Biochemist: The target is a bacterial EthD family reductase: MASLSVVYPRSPGATFDYDYYRTKHMPLVGQRWGDAGLTGGEALLGKFGPDGSQAPYFAIGIIHFDTSDSLRAALDGEHASEVIGDIRNFTDVQPIIQINERFVPEI

The starting antibody Fv, numbered sequentially along each chain, is: VH: QVQLVESGAEVKKPGSSVKVSCKASGGSGKFISYSWVRQAPGRGLEWMGRFKPETGATNYAQNFPGRVTITADKSTSTVYMELRSLTSDDTAVYYCARSRPFQGFEVWGQGTMVTVSS VL: AIRMTQSPSTLSASVGDRVTITCRASQTFFNYLAWYQQKPGKAPKLLIYDAKTLQSGVPSRFSGSGSGTEFTLTISSLQPDDFATYYCQQEDNDFLVTFGQGTRLEIK

A model of the two together, with the target as the first chain:
Amino acid sequence: MASLSVVYPRSPGATFDYDYYRTKHMPLVGQRWGDAGLTGGEALLGKFGPDGSQAPYFAIGIIHFDTSDSLRAALDGEHASEVIGDIRNFTDVQPIIQINERFVPEI
Amino acid sequence: QVQLVESGAEVKKPGSSVKVSCKASGGSGKFISYSWVRQAPGRGLEWMGRFKPETGATNYAQNFPGRVTITADKSTSTVYMELRSLTSDDTAVYYCARSRPFQGFEVWGQGTMVTVSS
Amino acid sequence: AIRMTQSPSTLSASVGDRVTITCRASQTFFNYLAWYQQKPGKAPKLLIYDAKTLQSGVPSRFSGSGSGTEFTLTISSLQPDDFATYYCQQEDNDFLVTFGQGTRLEIK
């Protein structure tokens, strides 16, 4: 099982349109990659640090795939340019994108 | 449709300041920024700083510490760049350029030649 | 700020040749790299953004590729109009912009 993480760091002067991200971008991800082995996803919207300080990230998107091969195929596929290109519609922040092995501990 | 028209060429003495203007027409939008980029004769492109109309935020290149100020007048859609404490090394063409996030500088002004000589 | 290094600094080629210009970044960043063409006395012209997306009105003989720290501009069949200097450009998350030092393409 594999996951793509997309992290949007906050910096001075940066902006992030949460409504577009929630209502346009994340649905687009599902529409374009839904047939590519997508098994789910979530977005963590930055609120505060534990001490009440400003959150260092606007958002963290996490997109789950059934295999690392299907995740790779989605990134290399025909829809990747549209999905990634949509980022400029909701933020001027360059995201940090990482491919992850998923580990779910028993807690 | 977006055009950037810069002010005319200038000749300046060392130690003085120059203020170049860039009037934008035909363009608006979300997350737009305006940058100043200079080019000394026979040399490469050097980014100086940017201004974001939506937030008023500015960012400056590290190699111009305290020498560059970028301002704007929203009523005239004009962005200004002031470079202080001029030396002959500041002789260059000064471009303004417009971008949207991650799309590079898609629109450029015609360039303003600034000559610094005694 | 990210440092950008282009190679070669000067390239001589003939009409019809396939040419490749490389841009290397000092750090890995997302694929938000742009390529520009500049002719003497003119402002730079945007050719490619997002590493491989061709700007409207740019001939299809231009293409971009690469990711991470290494990016390539390719001209598949060099034309006389392609004599120019080429620059790569990117920005970091502090909104600091860096250009490569340029590659002068001379046509034999």

Where do they meet?

Structural biologist: Mainly at the target's Ser11–Asp17 loop and its Ile84–Ile97 stretch, which runs from helix through loop into strand. Every structure and outcome here is computed, not measured in an assay. Antibody residues carry VH or VL; the rest are the target's. Each trial modifies the template, the best design so far.

Biochemist: Is VH Lys52Thr with VH Pro101Asp predicted to bind more or less avidly than the template?

Structural biologist: Less avidly, with no reliable pose. In the template, VH Lys52 pairs with Asp92 and hydrogen-bonds to the Gly13 backbone, while VH Pro101 rests against Arg88 and Asp92. Removing a positive charge and adding a negative one near Asp92 is plausibly unfavorable.

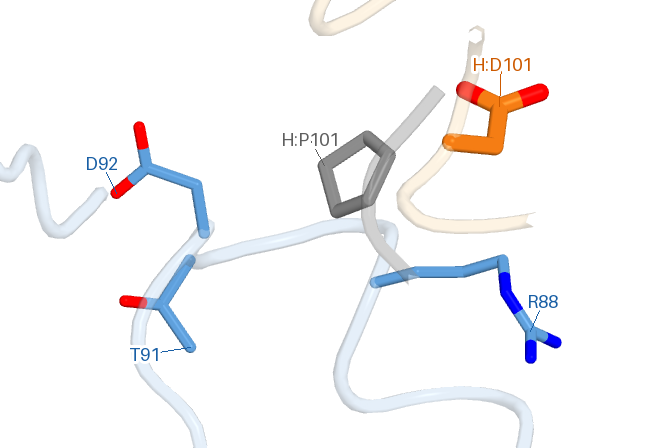
VH Pro101Asp overlaid on the template's pose near Arg88 and Asp92, with the old side chain gray, the new orange and target residues blue. Dashes in these pictures mark polar contacts in a single prediction; the text follows the consensus of the predictions, so the two can differ.

Biochemist: Should VH Gln103Glu with VL Phe95Tyr keep, gain or lose binding?

Structural biologist: It is predicted to gain, and becomes the template. VH Glu103 still lies against Arg88, now with a complementary charge. VL Tyr95 leaves the phenylalanine's contacts with Gly13, Ala14 and Asp92 to touch Gln94 and hydrogen-bond to its backbone. VH Thr55 also takes over the Gly13 bond from VH Lys52. Either substitution could be responsible.

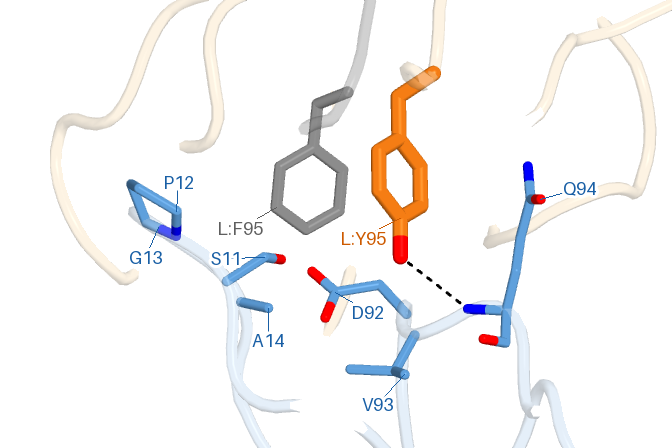
VL Phe95Tyr with Gly13, Ala14, Asp92 and Gln94.

Biochemist: VH Phe31Leu: better, worse or a tie?

Structural biologist: A predicted tie, so the template stays. In CDR-H1, leucine loses Asp17 but still touches Thr15 and Asn89 through Asp92. An aromatic ring seems unnecessary here.

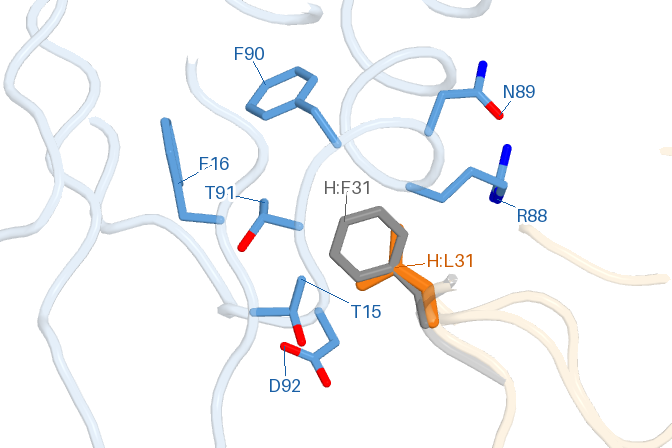
VH Phe31Leu beside Thr15 and Asn89 through Asp92.

Biochemist: Would VH Thr55Ile with VL Phe29Ile make the complex more or less stable?

Structural biologist: Much less stable, by prediction, and no dependable pose emerges. Isoleucine lacks the hydroxyl that suits VH Thr55 to the Gly13 backbone, and the flat ring VL Phe29 lays against Gln94 and Pro95. Either loss might matter.

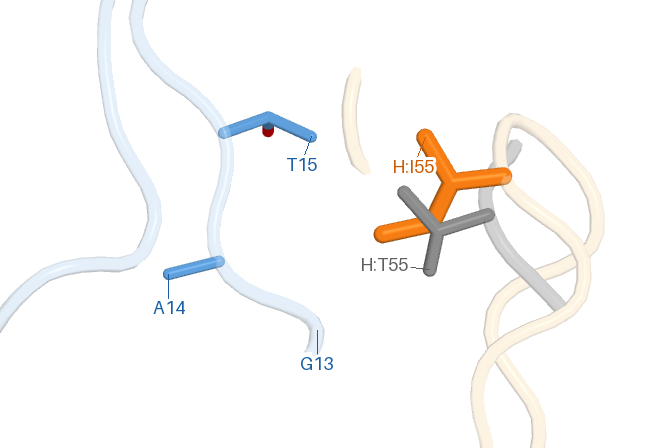
VH Thr55Ile near Gly13, Ala14 and Thr15.

Biochemist: Could VH Arg100Ile with VL Phe29Pro weaken the interaction?

Structural biologist: Yes, the prediction is far weaker, with the placement uncertain. VH Arg100 in CDR-H3 hydrogen-bonds to Asn89, which an isoleucine side chain cannot do. Proline removes the VL Phe29 ring and may also distort CDR-L1.

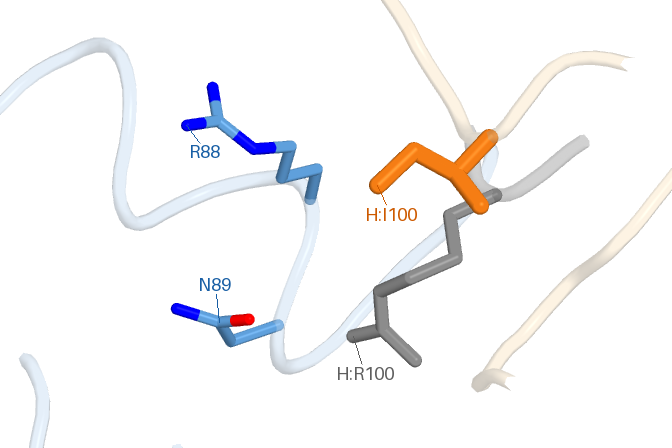
VH Arg100Ile near Arg88 and Asn89.

Biochemist: Is VL Phe29Gln with VL Tyr95Trp worse at binding than the template?

Structural biologist: Yes, far worse in the model, which finds no convincing arrangement. Both original rings contact Gln94. Glutamine offers less nonpolar surface, while tryptophan adds bulk and drops the hydroxyl; their effects cannot be separated.

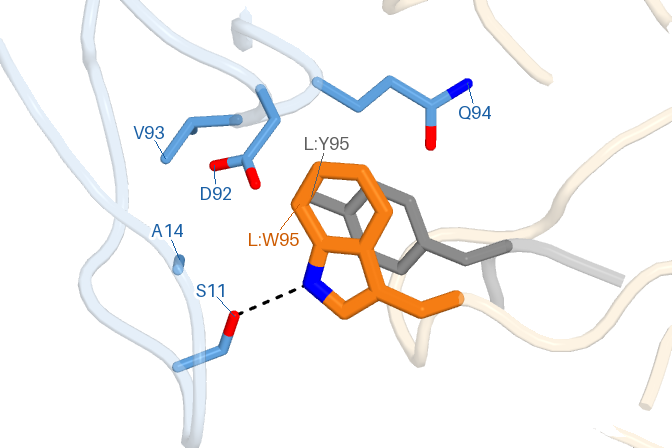
VL Tyr95Trp near Asp92, Val93 and Gln94.

Biochemist: Does VH Pro101Tyr with VH Phe102Trp bind more or less avidly?

Structural biologist: Much less avidly, as modelled, without a trustworthy pose. VH Pro101 makes a backbone hydrogen bond to Arg88, and VH Phe102 covers Asp92 through Gln94. Enlarging both may crowd CDR-H3, or losing proline may change its shape.

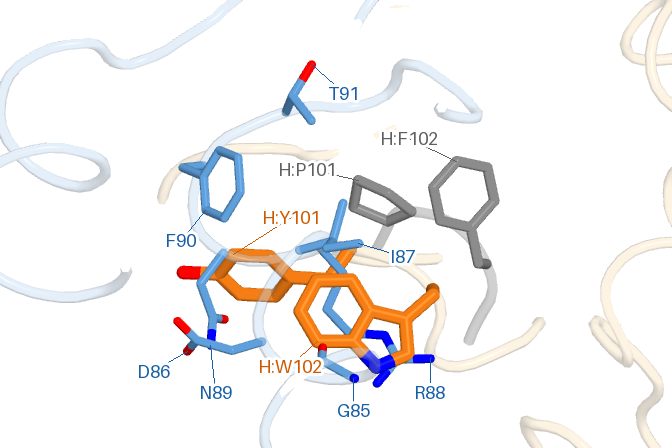
VH Pro101Tyr and VH Phe102Trp overlaid on the template's pose near Gly85 through Thr91.

Biochemist: Is VH Glu54Asp with VL Asp92Glu expected to keep, gain or lose binding?

Structural biologist: To lose heavily, leaving the pose unresolved. VH Glu54 only grazes Thr15, and VL Asp92 bonds to Gln94 through its own backbone. Both charges are preserved, and these contacts don't explain so large a drop.

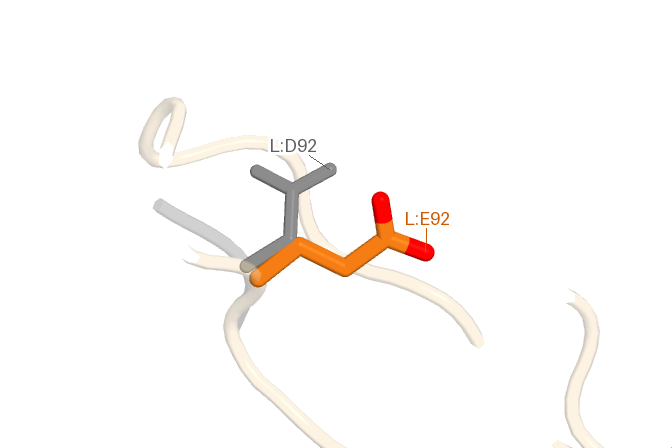
VL Asp92Glu, with no target residue close enough to draw.

Biochemist: Better, worse or tied for VH Lys30Asp with VL Glu91Asn?

Structural biologist: Predicted far worse, with no firm placement. VH Lys30 forms a salt bridge with Asp17, so aspartate could turn attraction into repulsion. VL Glu91 only brushes Gln94, but its replacement may contribute too.

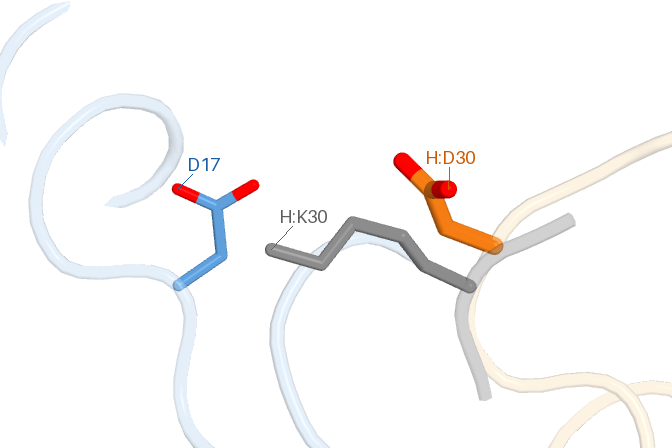
VH Lys30Asp near the target's Asp17.

Biochemist: With VH Arg100Phe and VL Phe29Val, is the complex more or less stable?

Structural biologist: The computed complex is much less stable, its geometry uncertain. Phenylalanine cannot reproduce the arginine's bond to Asn89, and valine offers Gln94 and Pro95 less surface. Again, neither position is tested alone.

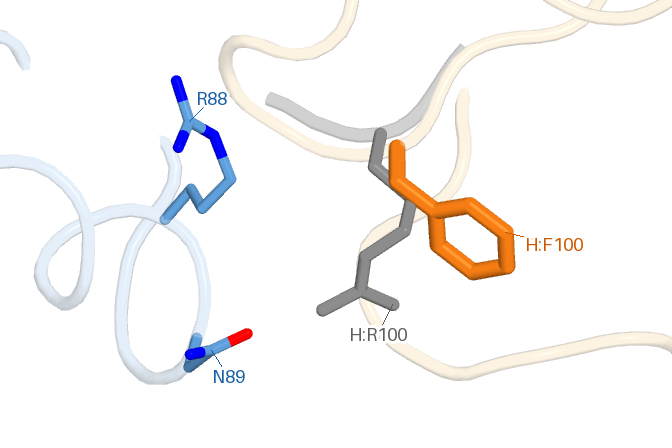
VH Arg100Phe overlaid on the template's pose near Arg88 and Asn89.

Biochemist: Might VH Lys30Asn with VL Phe29Ile weaken the interaction?

Structural biologist: Yes, severely in the prediction, and no credible pose remains. Neutral asparagine avoids repelling Asp17 but cannot form the salt bridge. The VL Phe29 ring is also gone, a feature shared by several poorly faring variants.

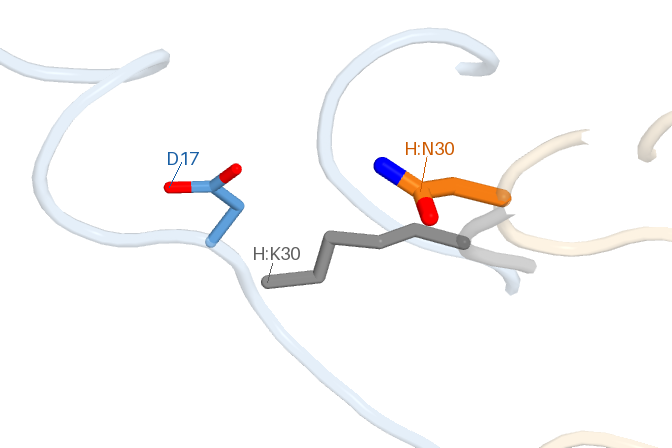
VH Lys30Asn near the target's Asp17.

Biochemist: Is VH Phe31Leu with VH Phe102Trp a worse binder than the template?

Structural biologist: No, it is predicted better, and becomes the template. VH Leu31 behaves as before. VH Trp102 keeps Asp92 through Gln94 and extends its larger ring to Ile87 and Arg88. Elsewhere, VH Glu54 hydrogen-bonds to Thr15 and VL Phe30 reaches Ile87. Since leucine alone tied, tryptophan probably drives the gain, which also casts suspicion on VH Pro101Tyr in the earlier pairing.

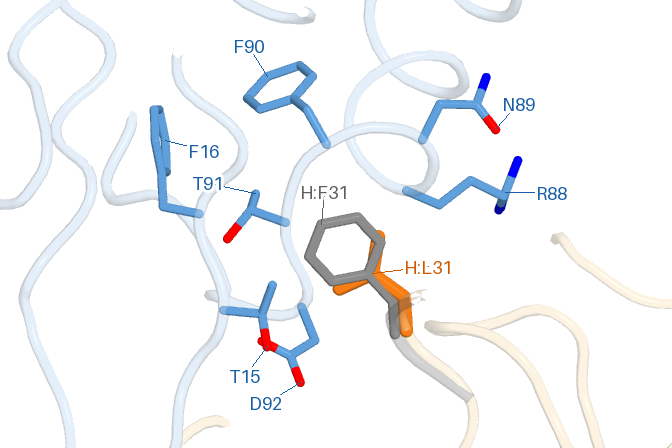
VH Phe31Leu with Thr15 and Arg88 through Asp92.

Biochemist: Should VL Phe29Met with VL Tyr95Phe bind more or less avidly?

Structural biologist: Less avidly, the model says. VL Phe29 sits against Ile84 and Ile97 in this template, whereas methionine makes no lasting contact. VL Phe95, lacking the hydroxyl, gives up Val93 and Gln94 for Ala14 and Asp92. VL Phe30 also loses Ile87 and Pro95, so reduced nonpolar packing may contribute.

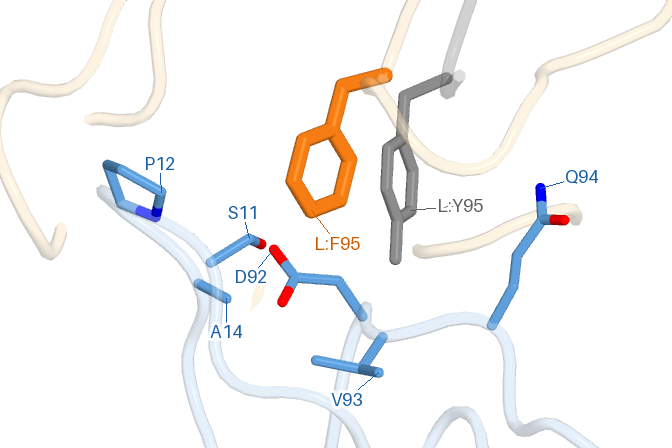
VL Tyr95Phe near Ala14 and Asp92 through Gln94.

Biochemist: Does VL Asp92Glu alone keep, gain or lose binding?

Structural biologist: It loses predicted binding. Its backbone bond to Gln94 dwindles to a glancing contact, and VL Glu91 and VL Tyr95 lose their bonds there too, though the tyrosine gains one to Ser11. The shorter aspartate may help hold CDR-L3 in shape.

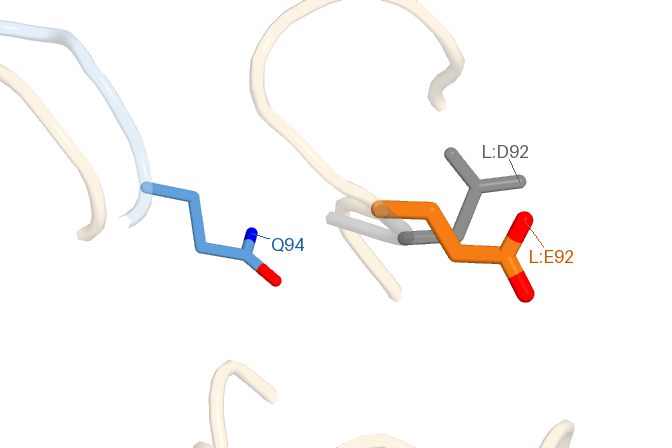
VL Asp92Glu near the target's Gln94.

Biochemist: How would you tag VL Glu91Arg with VL Tyr95His: better, worse or tie?

Structural biologist: Far worse by prediction, with no settled pose. Both original residues hydrogen-bond to Gln94, and VL Tyr95 also touches Val93. A charge reversal alongside a smaller ring may disrupt this part of CDR-L3.

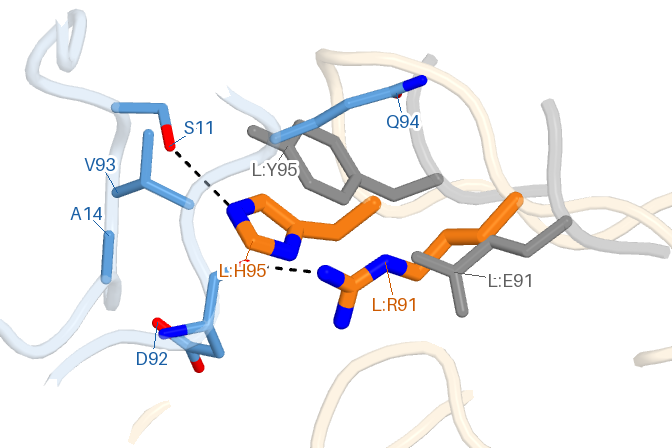
VL Glu91Arg and VL Tyr95His near Asp92, Val93 and Gln94.

Biochemist: Would VH Lys52Arg with VH Thr55Asn leave the complex more or less stable?

Structural biologist: Much less stable in the model. VH Arg52 keeps the Asp92 salt bridge but loses the Gly13 bond. VH Asn55 retains Gly13 and adds a bond to Thr15, while VH Glu54 loses Thr15 and VH Leu31 loses Asp92. Larger residues may unsettle CDR-H2, though the contacts hardly explain the drop's size.

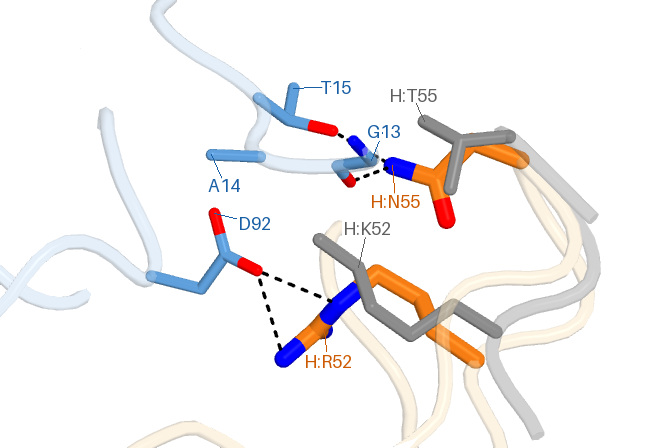
VH Lys52Arg and VH Thr55Asn with Gly13, Thr15 and Asp92.

Biochemist: Could VL Asn93Lys weaken the interaction?

Structural biologist: Unlikely; it is predicted to strengthen it, and is carried forward. Asparagine only skims Gln94, whereas lysine's long chain lies against it. VL Glu91 now bonds to Gln94 through its own backbone, and VL Tyr95 moves from Gln94 to bond with the backbone of the target's Asp92. Added packing or this rearrangement could explain the gain.

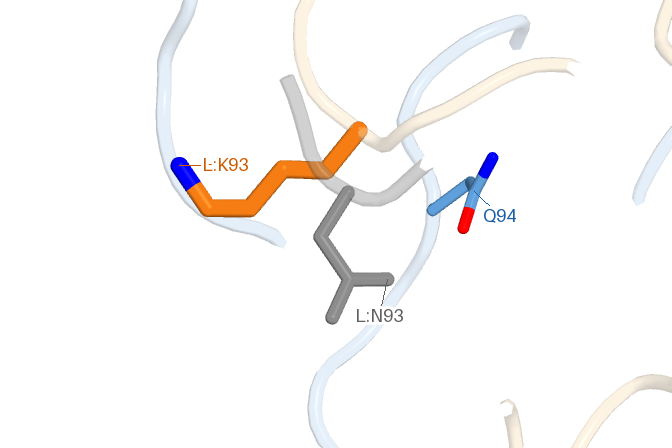
VL Asn93Lys beside the target's Gln94.

Biochemist: Which design comes out best overall?

Structural biologist: That one, predicted far better than the start, with a confidently modelled interface. It carries VH Phe31Leu, VH Phe102Trp, VH Gln103Glu, VL Asn93Lys and VL Phe95Tyr: VH: QVQLVESGAEVKKPGSSVKVSCKASGGSGKLISYSWVRQAPGRGLEWMGRFKPETGATNYAQNFPGRVTITADKSTSTVYMELRSLTSDDTAVYYCARSRPWEGFEVWGQGTMVTVSS VL: AIRMTQSPSTLSASVGDRVTITCRASQTFFNYLAWYQQKPGKAPKLLIYDAKTLQSGVPSRFSGSGSGTEFTLTISSLQPDDFATYYCQQEDKDYLVTFGQGTRLEIK

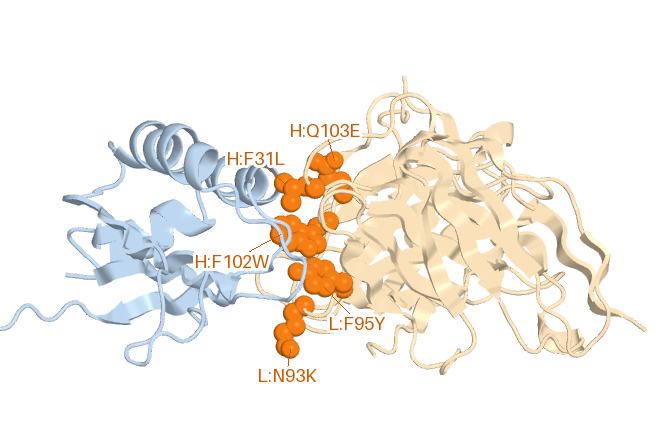
The final complex, target pale blue and binder pale orange, with side chains differing from the start as orange spheres.

Biochemist: What does this target want from a binder?

Structural biologist: The predictions favor complementary charges: VH Lys30 for Asp17, VH Lys52 for Asp92, and VH Glu103 with VL Asp50 for Arg88. They favor aromatic packing, with VH Trp102 spanning Ile87 to Gln94, and VL Phe29 and VL Phe30 covering Ile84 and Ile97. Leucine suffices at VH 31. VH Pro101 fits against Arg88, VH Thr55 and VH Arg100 supply hydrogen bonds to Gly13 and Asn89, and VL Glu91, VL Asp92, VL Lys93 and VL Tyr95 line the target's Asp92–Gln94 segment.

They disfavor lengthening VL Asp92 and, less certainly because those substitutions come in pairs, replacing VL Phe29, VH Arg100 or VH Pro101, removing the VH lysines, or enlarging VH 52 and 55. Even charge-preserving substitutions can cost predicted binding here.